# A minibinder against a GYD domain-containing protein

The target is a GYD domain-containing protein from Acetobacteraceae.

Target sequence: MPHFMYEWSFTAAQAKALVENPQDREAPARQVVEAFGGRLLCYYFMLGKRDGMLVAEFPDTESAAACSMRVASSGAFTAFRTHALMTSAEAQRSMQKVKAASFAYHPPAG

Starting binder: GKTLAQLQAEEAAAEQRMKGLRQAIKQLAKQSGDPKANKRAEELEDISGRENILFWSLLIAIEAKKRQ

All structures here are computed, as is every verdict on whether a mutation strengthens, weakens or preserves binding; nothing is measured.

## The middle of the binder's second helix

Round 1 makes N52D+F55I, and predicted affinity is greatly reduced. In the starting design, which remains the working design, N52 hydrogen-bonds to target D51 and the backbone of target G48, while F55 lies against target A12 and A15. The variant cannot be placed reliably, so its contacts are unknown. Aspartate would lose the amide's donor group and bring negative charge beside D51, but either mutation could be responsible.

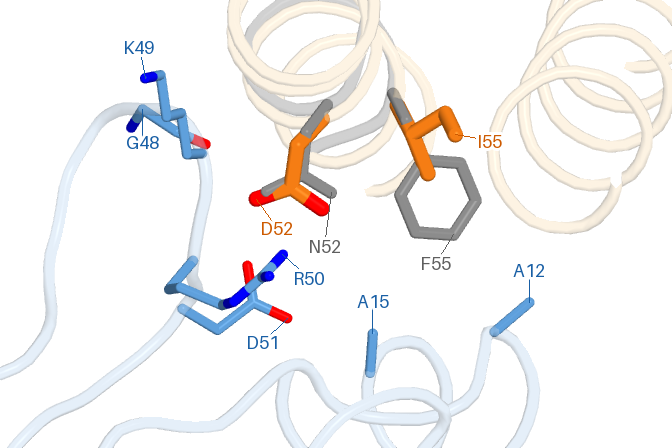
N52D+F55I near target A12, A15, G48 and D51, with old side chains gray, new ones orange and target residues blue. These views use one predicted model apiece and draw its polar contacts as dashes; the description keeps to bonds found in a majority of the models.

In round 2, F55I+I60N seems to diminish predicted affinity and is dropped. Binder I60 only grazes target V19, whereas F55 covers two target alanines, which a smaller, branched isoleucine may do less well. With an uncertain pose and paired mutations, this remains an inference.

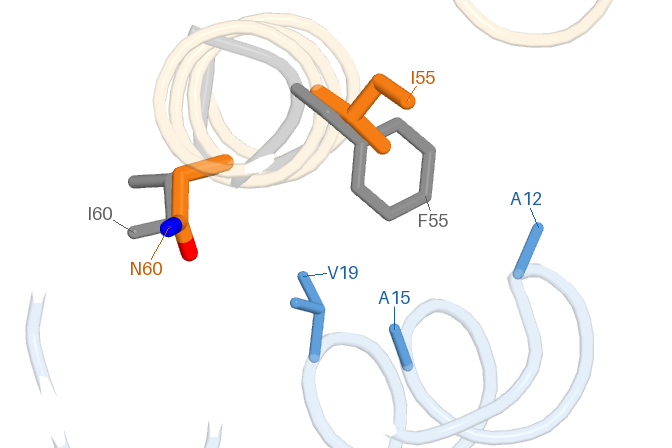
F55I+I60N with target A12, A15 and V19.

For the binder carrying G49A+N52F in round 3, modelled association is strongly disfavored, and the pair is discarded. Binder G49 sits at the edge of contact with target G48 and K49, where a methyl group might crowd the loop. Phenylalanine at 52 cannot make the asparagine's hydrogen bonds. No dependable pose shows which matters more.

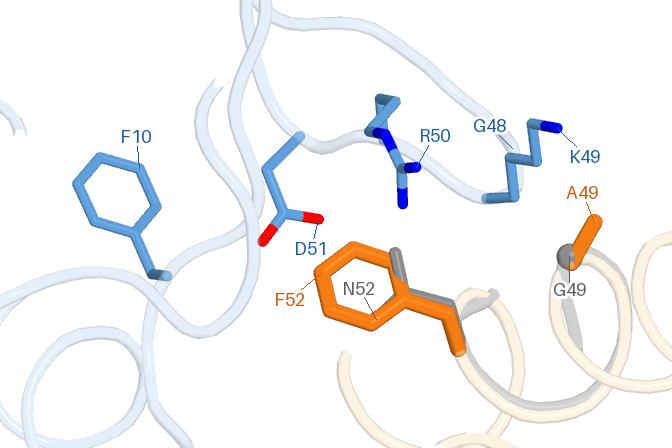
G49A+N52F, overlaid on the earlier pose, near target G48, K49 and D51.

Round 4 modifies the binder through E15D+L59K, and its predicted affinity falls steeply. In the unchanged working design, E15 touches target A12 and forms a salt bridge with target K16, and L59 nestles among target A15, K16 and V19. The variant's placement is unresolved, but lysine would put a positive charge on a largely nonpolar patch, beside another lysine.

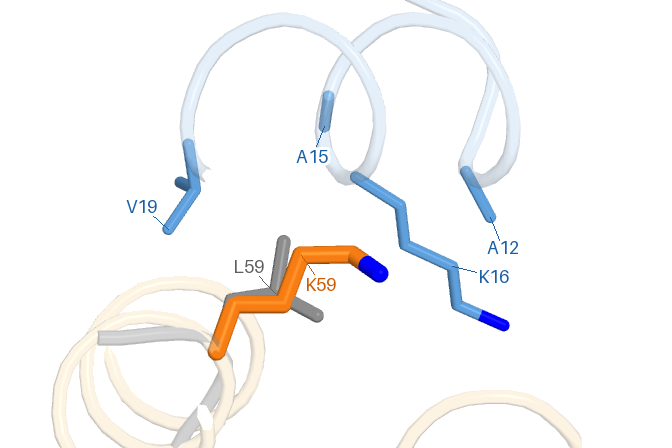
L59K, overlaid on the earlier pose, with target A12, A15, K16 and V19.

By the model's reckoning, round 5's N52E+W56Q variant is a much weaker binder, and it is set aside. Binder W56 spans target F10, A15, V19 and D51, and hydrogen-bonds to D51. Glutamine cannot replace that broad ring, and glutamate at 52 might repel D51. Both explanations are tentative, since no trustworthy complex emerges.

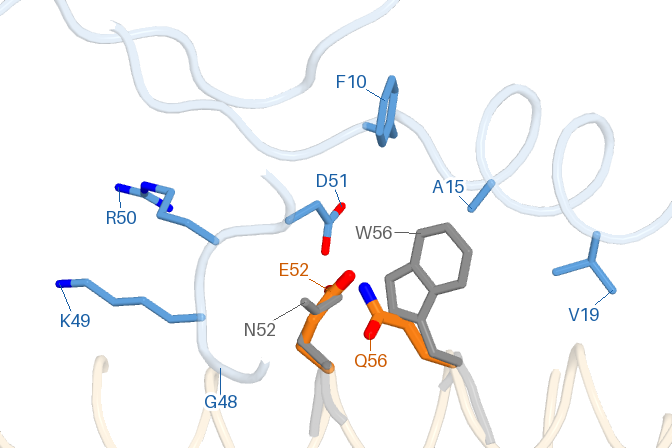
N52E+W56Q, overlaid on the earlier pose, near target F10, A15, V19 and D51.

Round 6 tests R22K+L59K, and predicted engagement of the target is sharply reduced, leaving the starting design in place. Binder R22 rests against target T78, and lysine preserves its charge. The pose is again uncertain. Because L59K appears in two large losses with different partners, it is the likelier cause.

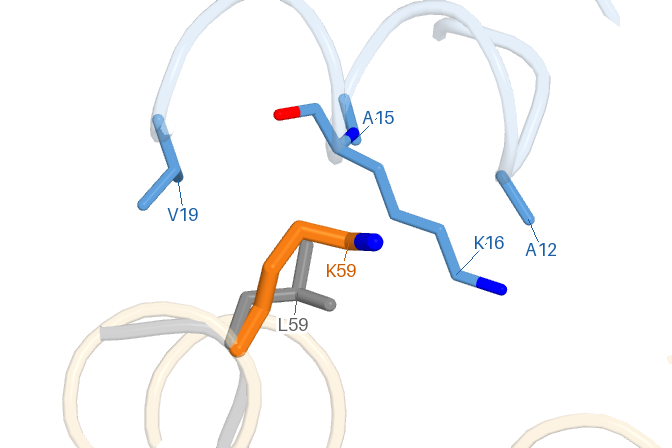
L59K, overlaid on the earlier pose, facing target A15, K16 and V19.

## Beside the target's K49

Predicted affinity after E45K, in round 7, is essentially unchanged, and the mutation is not kept. Binder E45 forms a salt bridge with target K49, which the new lysine merely brushes. The bridge thus appears dispensable, as ion pairs often are when water competes for both charges.

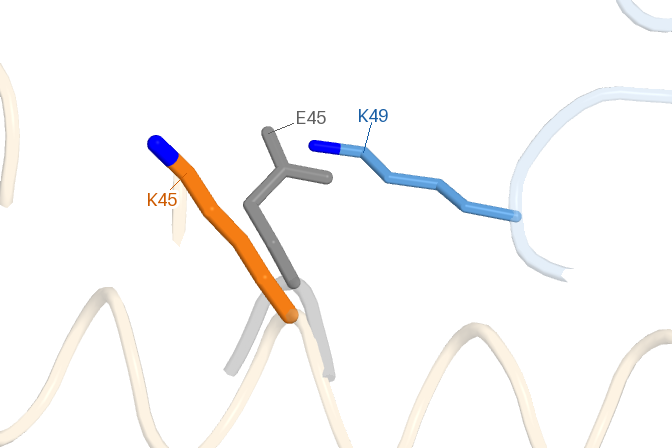
E45K beside target K49.

In round 8, S48Y seems to enhance predicted affinity, and it joins the working design. The serine has no consistent contact, while tyrosine reaches far enough to graze target S9, K49 and T78. Binder E45 also gains a salt bridge with target R50, although binder R22 now lies near that same positive charge. The ring may fill unused space, but such light contacts explain the gain only partly.

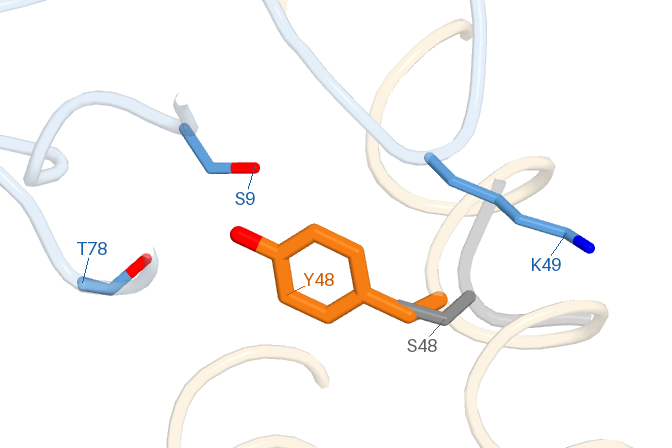
S48Y among target S9, K49 and T78.

## Along the target helix from A12 to V19

With I60F in round 9, modelled association is on par with the working design, which stays as it is. Phenylalanine settles against target V19, which isoleucine only skims. The added contact brings no evident benefit, suggesting that this position is peripheral.

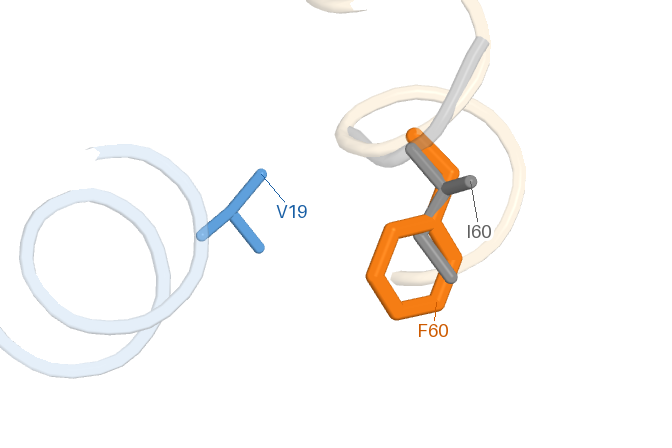
I60F beside target V19.

Round 10 introduces E15Q, and predicted affinity falls, so the glutamate stays. Glutamine retains the contact with target A12 but loses the salt bridge to target K16. The two side chains are nearly the same size, which points to charge as the useful property. Unlike the bridge in round 7, this one appears to count.

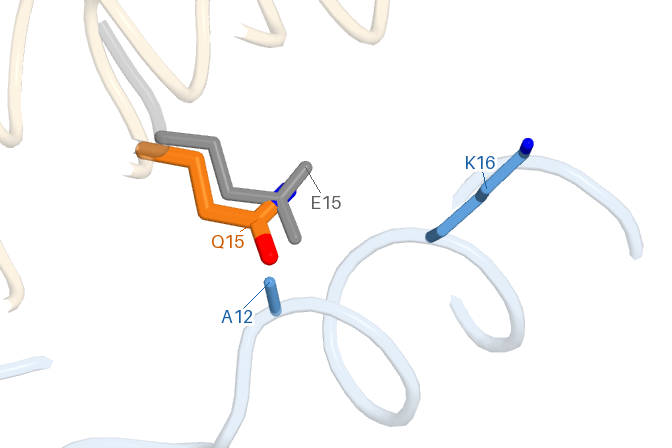
E15Q with target A12 and K16.

The L59Q variant of round 11 is computed to be a far weaker binder and is rejected. Leucine's contacts with target A15, K16 and V19 give way to an unresolved pose. This single mutation isolates position 59, and shows that even an uncharged polar group is poorly tolerated. The patch probably needs a hydrocarbon partner.

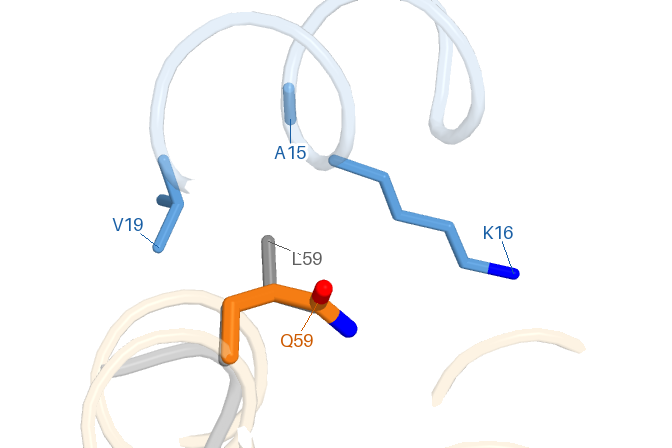
L59Q facing target A15, K16 and V19.

Round 12 combines E45Y+L59F, and predicted engagement drops greatly, so neither is retained. In the working design, E45 leans on target K49 and pairs with target R50, and tyrosine would forfeit that pairing. Phenylalanine keeps position 59 nonpolar but may be too bulky or flat for leucine's site. The variant has no reliable placement, and the two effects cannot be separated.

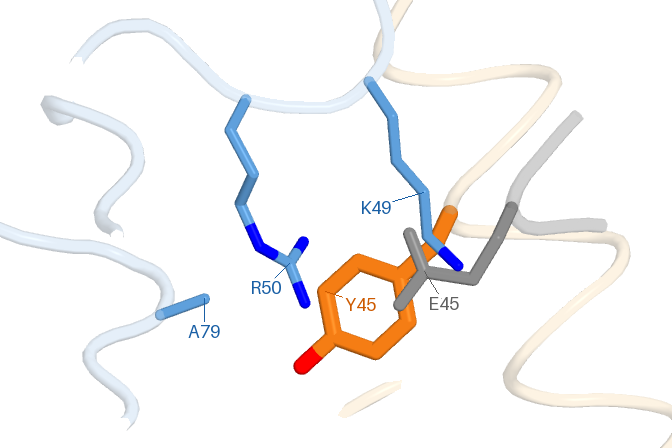
E45Y, from E45Y+L59F, near target K49, R50 and A79.

Predicted affinity after E15D+D46E, in round 13, is reduced, and the pair is left behind. At binder position 46, either acid touches target K49 and forms a salt bridge with it. The shorter D15, however, loses the bridge to target K16 and scarcely reaches target A12. Binder F55 also loses contact with target A15, while binder K66 gains a bridge to target E20. Read alongside round 10, this suggests that position 15 needs glutamate's reach as well as its charge.

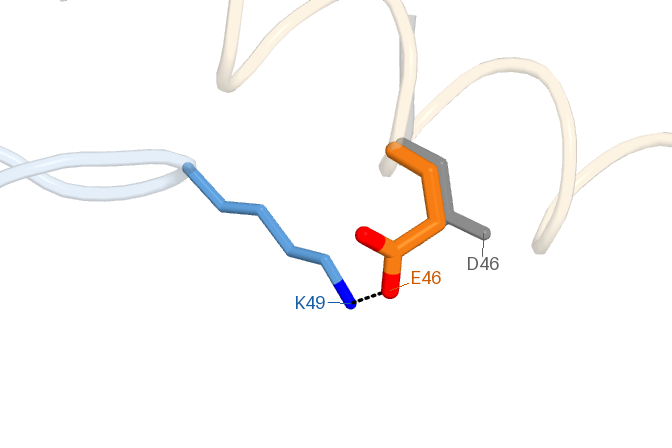
D46E, from E15D+D46E, beside target K49.

## The target's loops and the binder's periphery

In round 14, Y48E seems to diminish predicted affinity, so the tyrosine remains. Glutamate keeps only a light touch on target K49, giving up target S9 and T78. Binder E45 switches its salt bridge from target R50 to K49, binder D46 loses its bridge to K49, and binder R22 is no longer near R50. As with serine, the missing ring may leave this space underfilled, and negative charge is no substitute.

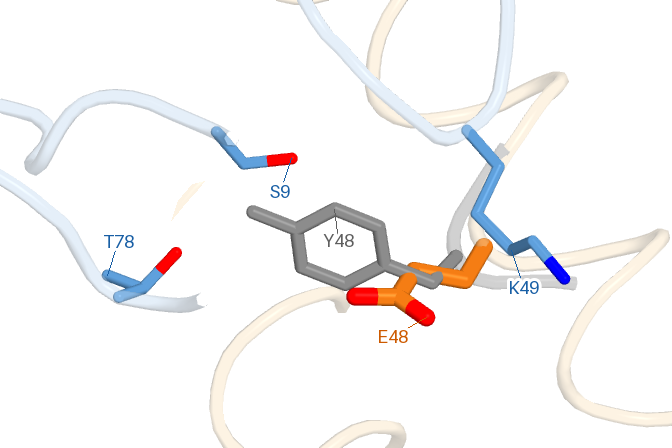
Y48E with target S9, K49 and T78.

For the binder carrying R22E+E63Q in round 15, modelled association is favored, and this becomes the working design. R22 lay against target T78, close to the like-charged target R50. E22 instead contacts target T11 and hydrogen-bonds to the backbone of target A12. Q63 preserves the contact with target V19 while removing a charge that lay near target E20 in the starting design.

The surrounding interface also shifts. Binder M18 meets target A12 as binder E15 leaves it, and Y48 hydrogen-bonds to the backbone of target F10. Binder E45 trades target K49 and R50 for A79. Relief of repulsion and new backbone bonds plausibly help, though neither mutation can be credited alone.

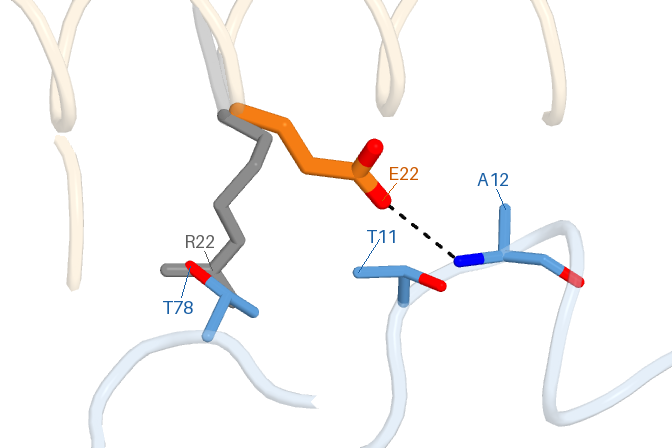
R22E near target T11, A12 and T78, with the old binder overlaid on the new pose.

Round 16 modifies the binder through R50D+I60F, and predicted affinity rises, so both are carried forward. Binder R50 sat near the positive charge of target K49, and aspartate turns that repulsion into a salt bridge. Position 60 has no consistent contact before or after. Since I60F was neutral in round 9, the charge reversal is the likelier source, although it is not tested alone.

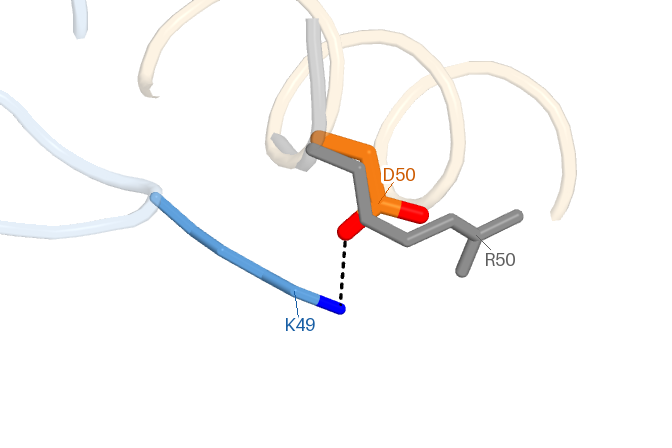
R50D, from R50D+I60F, beside target K49.

By the model's reckoning, round 17's T3S+L54R variant binds about as well as the working design, and it is not adopted. Neither position, in the binder's opening loop or its second helix, holds a contact with the target before or after. Elsewhere, binder E22 gains a contact with target T78 and binder E45 a backbone hydrogen bond with target R50, to no apparent advantage.

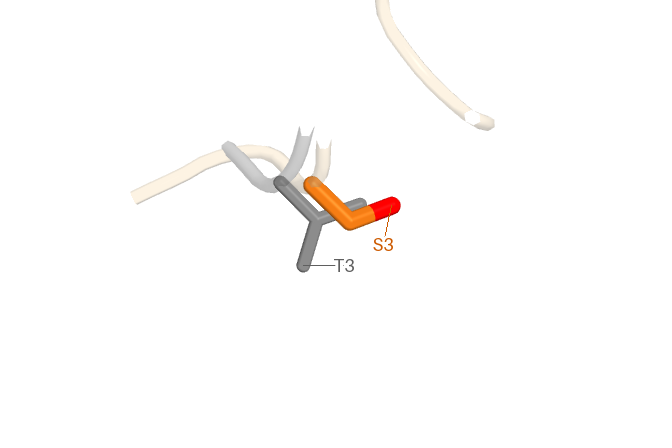
T3S, with no target residue close enough to be drawn.

## The interface as a whole

The best design is that of round 16, carrying R22E+S48Y+R50D+I60F+E63Q. It is predicted to bind far better than the starting design, with a confidently modelled interface.

Final binder: GKTLAQLQAEEAAAEQRMKGLEQAIKQLAKQSGDPKANKRAEELEDIYGDENILFWSLLFAIQAKKRQ

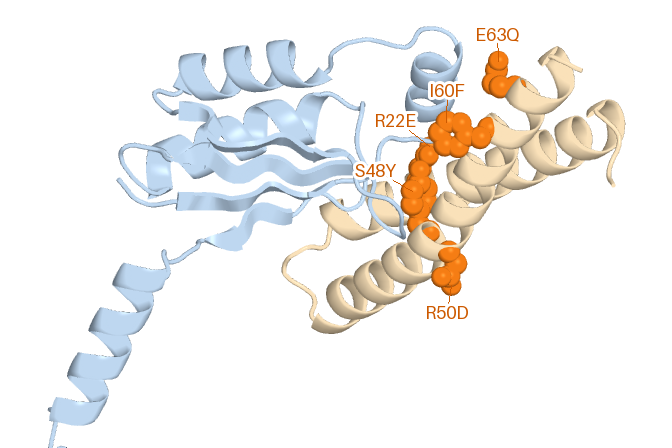
The final complex, with the target pale blue, the binder pale orange and the mutated side chains as orange spheres.

The predictions favor a nonpolar core of binder F55, W56 and L59 over target A12, A15 and V19, with binder N52 and W56 hydrogen-bonding to target D51. The evidence is most direct for leucine at 59; the other three are changed only in paired mutations. At binder position 48 they favor tyrosine, which in the final model lies against target T78 and hydrogen-bonds to the backbone of target F10 and A12.

Around this core, they favor acids facing the target's basic residues: a full-length glutamate at binder position 15 for target K16, and binder D46 and D50 for target K49. Binder E22 and a neutral Q63 are favored as a pair, while positions 3, 54 and 60 appear permissive.

The models argue against polar or charged residues at 59, a shortened or neutral side chain at 15, and an acid at 48. More tentatively, they disfavor replacing N52, shrinking the core aromatics, or keeping arginines at binder positions 22 and 50, near the target's positively charged loop.